The starting design is a 112-residue nanobody (VHH) that sits across several loops and a neighbouring helix of its target, a polyketide cyclase/dehydrase from Alphaproteobacteria.

Target sequence: MSEQRGADYAVIEIRGDVDRPVGEVWPIVGGFFDLDKWLGVPCVAQSGDGGIGSIRLVGDAIIEPMIGATQYSYTYAQTEGPMAPFFYHGTVACEGRGEARATIVYTLVYDQSSMDAQKRASERTRIEARFGGAIEAMKRAVLA

Starting nanobody: EVQLVESGGGLVQAGGSLRLSCVASGITGPLNFAAWYRQPPGNERDWVATIYDENTNYADSVKGRFTVSRDNAKNTLYLQMNSLEPEDTATYYCWDFDRPIWGQGTLVTVSS

The two are predicted to dock like this:
């Protein structure tokens, strides 16, 4: 049975190009506690200073710890919320495109093994729309 | 166009009950992840309750008195408010986390 095989992950990557270098982009978009700016949902620090191990409370109901970071990326999981049963994690990153330009990248990963085809399609559509909006908000903030 | 329309507000005496409804239109999927917020006169908007899948969460000030629920066949979110207090006076808004949009609000006034 497929339930013991794993590896039925959804990986959704949403990209937004900006005509600004990474060093200008990341300070604007890389704040772990700044999610309200991108998703229009309340977001407050539950603990931590925004680095690894920090916990954010999203929408007064979703609990997301930061579990990893690089110079221009951070990755978070969800321990409470609608995607927690699917071992969800997301990554916000900024990639250089030469010295003068960058791409903002938002990557969502989750285990869709328990979802039927209709649920898989509807979840992909929902996530692409939601985080596509986040990418557009980030681009606007960078270019403001 | 996606819209959220709240209804069911009104004037009620302390100790009374009201049931608010929020009807969503233009949504291509169910209201799986939704919330109620309220804005007391002259104050900031406060979280009241959240529902996602089969889970509900409540602000401490309303636990045991308010119940959030939904009917996905009707794209409707409900807030049952019991044992109302004057401090519950506010404009109540529903919120859909996936689109993020607010409704126009419905005013609840609780008189002593």
């Amino acid at each position: 049975m497929s339930e013991q095989r794993g590896a039925d992950y959804a990986v959704i990557e949403i990209r937004g190009d900006v005509d600004r270098p990474v060093g200008e982009v990341w300070p604007i978009v890389g704040g772990f506690f700044d999610l309200d700016k991108w998703l229009g949902v309340p977001c407050v620090a539950q603990s931590g200073d925004g680095g690894i191990g920090s916990i954010r409370l999203v929408g007064d109901a979703i609990i997301e710890p930061m579990i990893g970071a690089t110079q221009y990326s951070y990755t978070y999981a969800q321990t409470e919320g609608p995607m927690a049963p699917f071992f969800y994690h997301g990554t916000v990153a900024c990639e250089g495109r030469g010295e003068a330009r960058a791409t903002i990248v938002y990557t969502l990963v989750y285990d869709q093994s328990s979802m039927d085809a209709q649920k898989r399609a509807s979840e992909r559509t929902r996530i692409e729309a939601r985080f596509g909006g986040a990418i557009e908000a980030m681009k606007r903030a960078v270019l403001a | 166009e996606v819209q959220l329309v709240e209804s069911g507000g009104g004037l009620v005496q302390a100790g009374g009950s009201l049931r608010l409804s929020c009807v969503a239109s233009g949504i291509t999927g169910p209201l799986n992840f939704a919330a109620w917020y309220r804005q007391p006169p002259g104050n900031e908007r406060d979280w009241v309750a959240t529902i996602y899948d089969e889970n509900t969460n409540y602000a401490d000030s309303v636990k045991g008195r308010f119940t959030v629920s939904r009917d996905n066949a009707k794209n409707t979110l409900y807030l049952q408010m019991n044992s109302l207090e004057p401090e519950d006076t506010a404009t109540y808004y529903c919120w859909d986390f996936d689109r993020p949009i607010w409704g126009q609000g419905t005013l609840v006034t609780v008189s002593s």

Numbering runs sequentially along each chain, not by an antibody scheme. The binder's Phe33 in CDR1 rests against target Ile62 and Pro82. In CDR2, Thr50 meets target Ala61, and Tyr52 covers Gly81 and Pro82. Framework residues Tyr37 and Trp47 both engage target Asp60. In CDR3, Trp95 and Phe97 lie against target Val41, Asp98 forms a salt bridge with target Arg126, and Pro100 leans on target Arg130.

All structures and outcomes here are computed, with no assay behind them. Each design is built from the best one so far, called the reference.

## Design 1: Pro100→Leu

Judged against the starting nanobody, Pro100→Leu in CDR3 improves predicted binding. Proline touches target Arg130, whereas leucine reaches Leu39 and Gly133, spanning a loop and the helix. The pose shifts, and the binder's framework Trp102 gains a hydrogen bond to the backbone of target Gly40. A longer aliphatic side chain probably fills this nonpolar patch better. This becomes the reference.

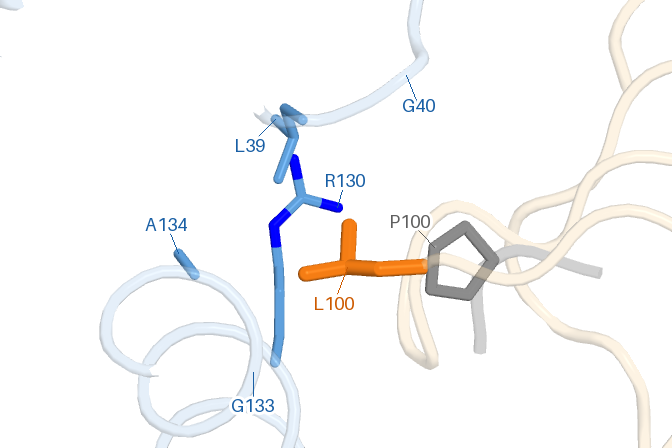
Pro100→Leu, with the old side chain in gray, the new one in orange, and target Leu39, Gly40, Arg130, Gly133 and Ala134 in blue. In every panel, a dashed line is a polar contact in that particular model; the text follows the consensus of the predictions, so the two can differ.

## Design 2: Asn57→Lys/Phe97→Tyr

Asn57→Lys/Phe97→Tyr is predicted to make the nanobody bind better. Asn57 in CDR2 has no lasting contact, but lysine lies along target Ala61 and pairs its positive charge with Glu80. Tyr97 gives up target Val41 and adds a hydrogen bond to the Gly59 backbone, while binder Tyr52 gains one to the backbone of target Gly81. The salt bridge is a plausible contributor, though neither mutation is tested alone. Both carry forward.

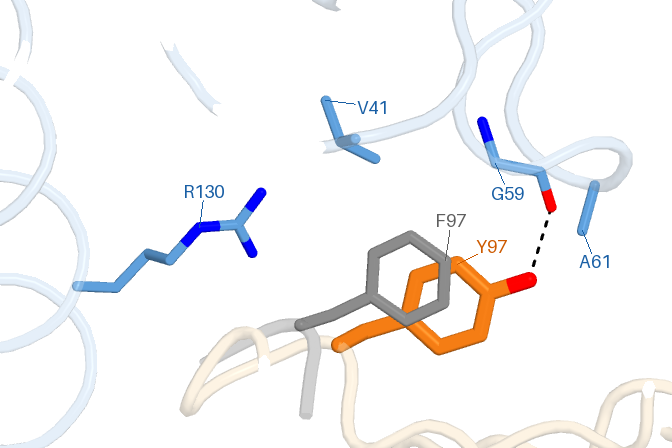
Phe97→Tyr beside target Val41, Gly59, Ala61 and Arg130.

## Design 3: Gly29→Phe/Tyr97→Phe

Gly29→Phe/Tyr97→Phe is worth a look, because it improves modelled binding. In CDR1, a glycine with no stable contact becomes a ring lying against Arg126 and Ala129 on the target helix. Position 97 trades its hydrogen bond to target Gly59 for the earlier Val41 contact. Extra buried nonpolar surface may explain the gain. The reference now carries Phe29, Lys57 and Leu100, with the original Phe97 restored.

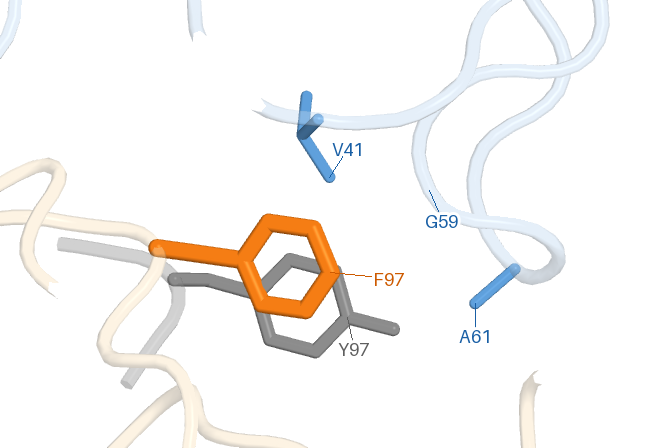
Tyr97→Phe beside target Val41, Gly59 and Ala61.

## Design 4: Thr50→Val

Compared with the reference, Thr50→Val diminishes predicted binding. Valine is about the size of threonine and still touches target Ala61. The losses are nearby in CDR2: Tyr52 drops its hydrogen bond to target Gly81, and Lys57 loses both its packing and a backbone hydrogen bond at target Ala61. The threonine hydroxyl may help position these neighbours. Thr50 stays.

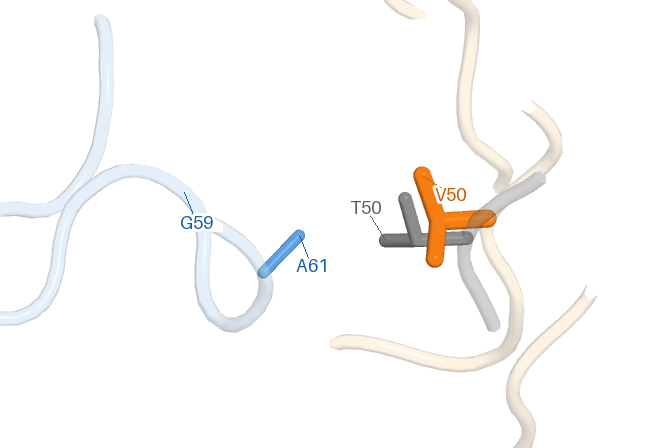
Thr50→Val near target Gly59 and Ala61.

## Design 5: Phe33→Ile/Tyr52→Asp

Phe33→Ile/Tyr52→Asp is expected to make the nanobody bind far worse. In the reference, both rings contact target Pro82, with Phe33 also reaching Ile62 and Tyr52 reaching Gly81. The mutant cannot be placed reliably, so its contacts are unknown. Aromatic rings stack well against proline, and removing both plausibly takes away an anchor. Neither mutation is kept.

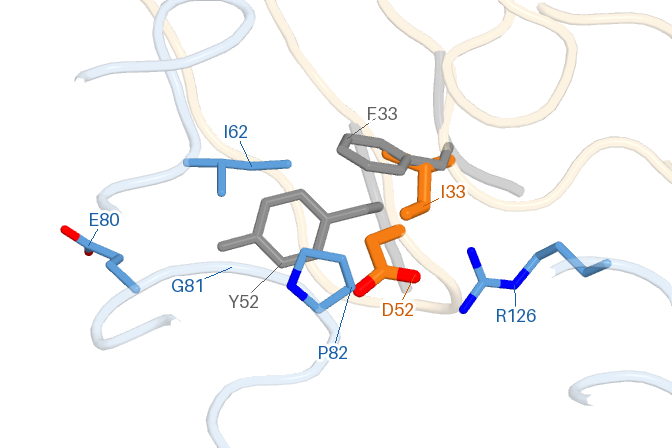
Phe33→Ile/Tyr52→Asp with target Ile62, Glu80, Gly81, Pro82 and Arg126.

## Design 6: Leu100→Pro

Leu100→Pro deserves attention, because this single reversion severely impairs computed binding. By now leucine touches target Leu39, Arg130 and Gly133. Proline keeps Arg130 and picks up Gly40 but misses the other two, and binder Tyr37 loses a hydrogen bond to the backbone of target Gly59. As in design 1, spanning Leu39 and Gly133 appears to matter. Leucine stays.

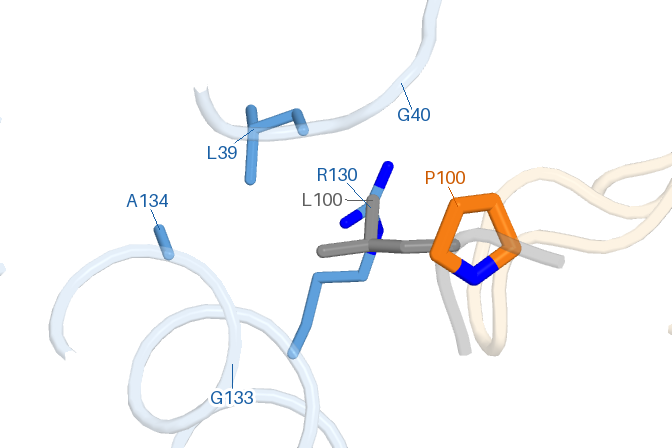
Leu100→Pro with target Leu39, Gly40, Arg130, Gly133 and Ala134.

## Design 7: Phe29→His/Leu100→Gln

Judged against the reference, Phe29→His/Leu100→Gln confers much weaker predicted binding. Histidine fails to hold phenylalanine's contacts with target Arg126 and Ala129. Glutamine stays against target Leu39 and hydrogen bonds to its backbone, but leaves Arg130 and Gly133. Both replacements are more polar and both give up helix contacts, so either could be responsible. The reference is unchanged.

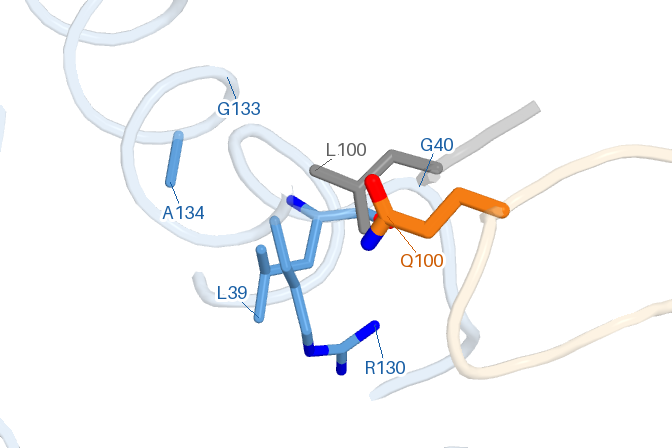
Leu100→Gln among target Leu39, Gly40, Arg130 and Gly133.

## Design 8: Lys57→Ala/Leu100→Arg

Lys57→Ala/Leu100→Arg makes for a far worse binder in the prediction. Alanine only grazes target Ala61 and cannot form the Glu80 salt bridge. Arg100 still reaches target Leu39 and Gly133 and hydrogen bonds to the Trp38 and Gly133 backbones, but its charge sits close to target Arg140. Losing an attraction while adding a repulsion is a likely explanation. Both mutations are dropped.

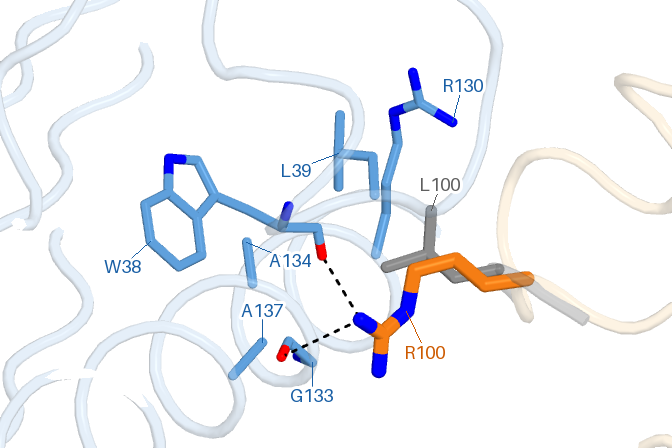
Leu100→Arg with target Trp38, Leu39, Arg130, Gly133 and Ala137.

## Design 9: Phe33→Tyr/Leu100→Glu

Phe33→Tyr/Leu100→Glu is instructive, because it greatly impairs modelled binding despite new hydrogen bonds. Tyr33 bonds to the backbone of target Gly59 and keeps Ile62, but loses Pro82. Glu100 bonds to the backbone of target Gly40 and keeps Leu39, but comes away from the helix. These bonds probably do not repay the lost packing and the cost of partly burying a carboxylate. The reference stands.

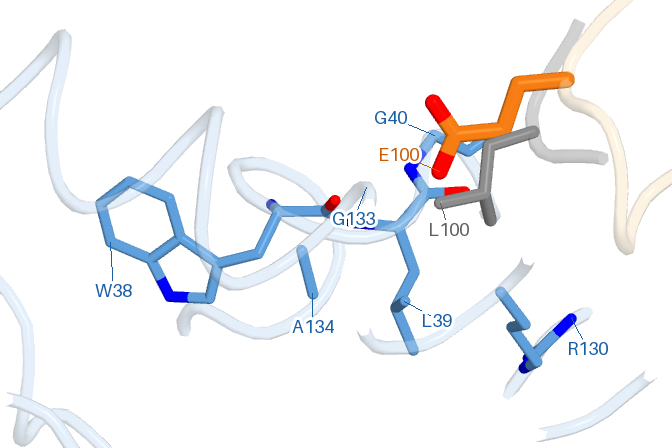
Leu100→Glu with target Trp38, Leu39, Gly40, Arg130 and Gly133.

## Design 10: Tyr52→Leu/Lys57→Asn

Relative to the reference, Tyr52→Leu/Lys57→Asn sharply diminishes predicted binding. Leu52 retains target Pro82, but loses both the packing and the hydrogen bond at Gly81. The short, neutral Asn57 holds neither target Ala61 nor Glu80. Together they appear to loosen the grip of CDR2 on this loop, and neither carries forward.

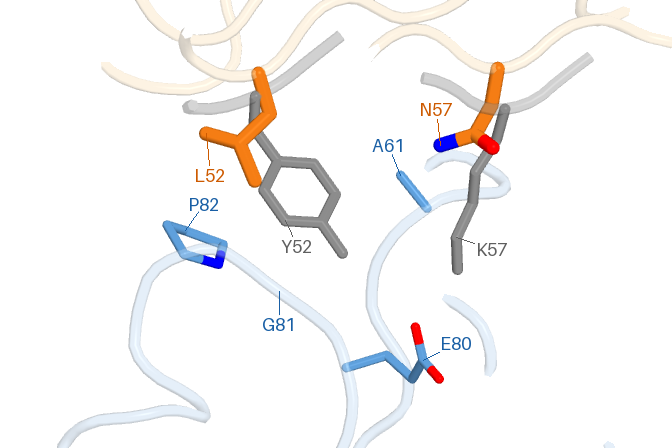
Tyr52→Leu/Lys57→Asn beside target Ala61, Glu80, Gly81 and Pro82.

## Design 11: Tyr52→Leu/Asp98→Tyr

Tyr52→Leu/Asp98→Tyr is computed to make the nanobody bind far worse. It removes the ring over target Gly81 and Pro82, along with the negative charge that pairs with target Arg126. No dependable arrangement of the complex emerges, so blaming those losses is an inference from the reference alone. Tyr52 and Asp98 stay.

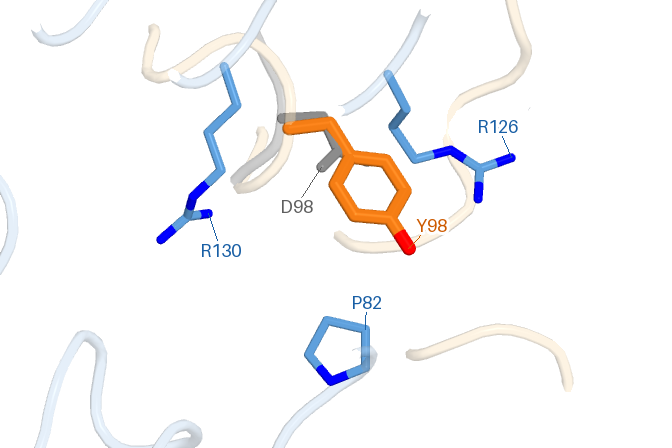
Asp98→Tyr with target Pro82, Arg126 and Arg130.

## Design 12: Phe33→Glu/Leu100→Phe

Phe33→Glu/Leu100→Phe is worth a look, because it leaves predicted binding about the same. Glu33 loses target Ile62 but keeps Pro82 and forms a salt bridge with Arg130, which binder Asp98 now does too. Phe100 preserves leucine's contacts and adds target Ala134, while binder Lys57 lets go of target Ala61. Gains and losses may cancel, or each mutation may be nearly neutral. The reference is retained.

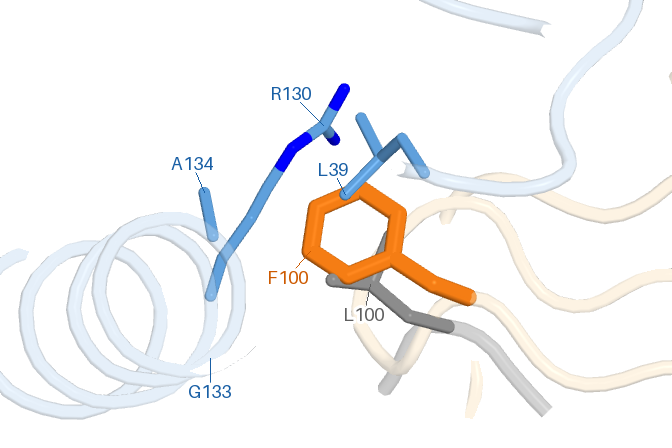
Leu100→Phe with target Leu39, Arg130, Gly133 and Ala134.

## Design 13: Asn32→Tyr/Phe97→Trp

Judged against the reference, Asn32→Tyr/Phe97→Trp confers improved binding in the model. Asn32 in CDR1 has no consistent partner, whereas tyrosine lies against target Arg126. Trp97 keeps target Val41 and Gly59 and extends to Leu39 and Val58, although its backbone no longer bonds to Arg130. Binder Leu100 also gains target Ala134. The larger rings probably cover surface that was left unused, though their shares cannot be separated. Both enter the reference.

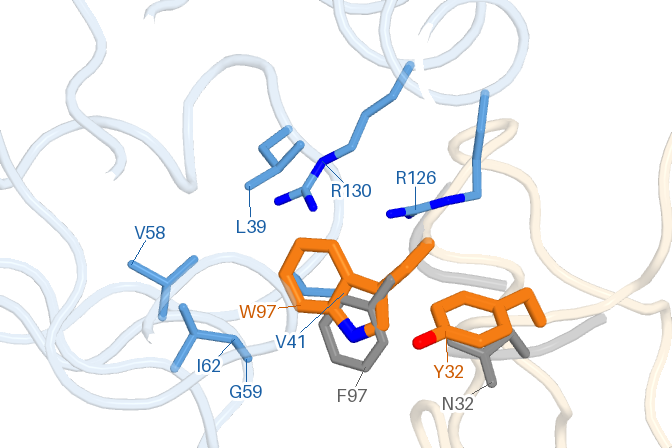
Asn32→Tyr/Phe97→Trp with target Leu39, Val41, Val58, Gly59 and Arg126.

## Design 14: Leu100→Tyr

Leu100→Tyr is predicted to make the nanobody bind worse. Tyrosine keeps target Leu39 and Gly133 and exchanges Ala134 for Arg130, hydrogen bonding to its backbone. Elsewhere, binder Tyr37 loses target Val41 and Pro42, and binder Phe29 loses target Thr125. Phenylalanine appears tolerated in design 12, so size alone is a doubtful explanation; the hydroxyl or the different surrounding residues may matter. Leu100 stays.

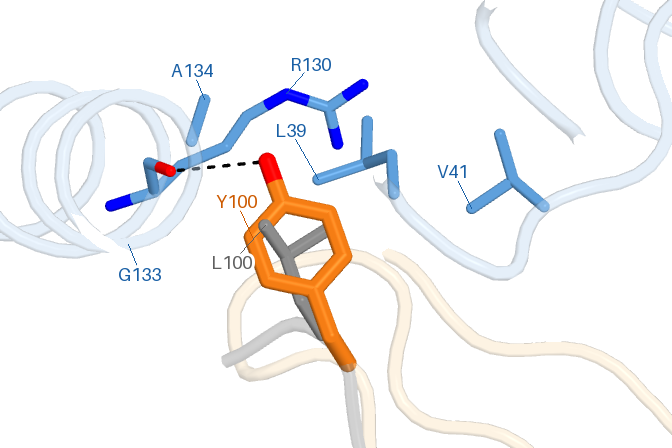
Leu100→Tyr with target Leu39, Val41, Arg130, Gly133 and Ala134.

## Design 15: Tyr52→Pro/Lys57→Arg

Tyr52→Pro/Lys57→Arg merits a look, because it strongly impairs computed binding. Pro52 touches target Pro82 but not Gly81. Arg57 keeps the interactions with target Ala61 yet makes no Glu80 salt bridge, so positive charge alone does not guarantee that pairing. CDR3 suffers too, with Trp97 losing target Leu39 and Asp98 losing a backbone hydrogen bond with target Arg130. Neither mutation is kept.

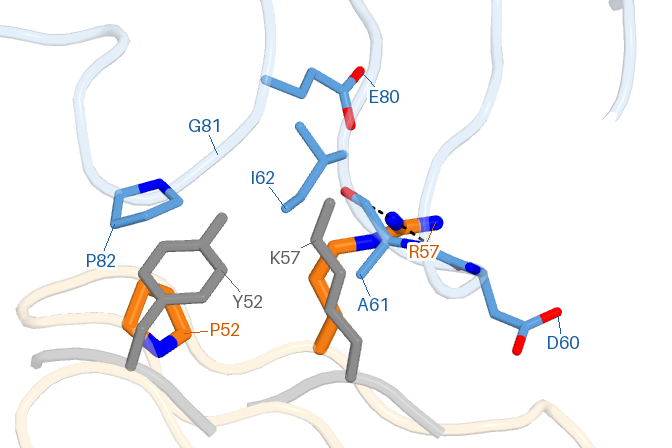
Tyr52→Pro/Lys57→Arg with target Ala61, Glu80, Gly81 and Pro82.

## The final design and what the target favors

Design 13 is the best overall, with far better predicted binding than the start and a confidently modelled interface. It carries Gly29→Phe/Asn32→Tyr/Asn57→Lys/Phe97→Trp/Pro100→Leu.

Final nanobody: EVQLVESGGGLVQAGGSLRLSCVASGITFPLYFAAWYRQPPGNERDWVATIYDENTKYADSVKGRFTVSRDNAKNTLYLQMNSLEPEDTATYYCWDWDRLIWGQGTLVTVSS

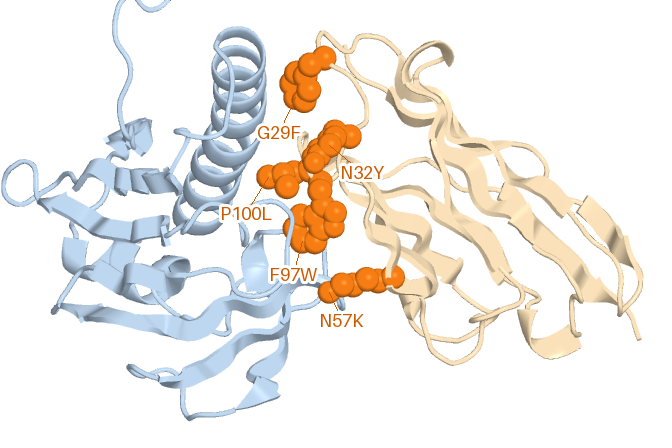
The final complex, with the target in pale blue, the binder in pale orange and the side chains that differ from the start as orange spheres.

The predictions favor nonpolar CDR3 side chains around target Leu39, Val41 and Gly133. Leucine at binder position 100 has the clearest support, since single mutations test it, while tryptophan at 97 is supported as part of a pair. Along the target helix, the favored binder has aromatic rings at 29 and 32 and an aspartate at 98, all meeting target Arg126.

On the CDR2 side, the predictions favor threonine at 50, tyrosine at 52 over target Gly81 and Pro82, and lysine at 57 reaching target Glu80. The evidence for 52 and 57 comes from paired mutations. Binder Phe33 also covers target Pro82, though glutamate there is tolerated alongside Phe100. Framework Tyr37, Trp47 and Trp102, with Trp95 in CDR3, complete the interface but are never varied.

The changes to avoid, on these predictions, are proline, tyrosine and probably other polar or charged residues at 100, valine at 50, and removal of the ring at 52 or the lysine at 57. An extra hydrogen bond to the target backbone seldom appears to make up for lost packing.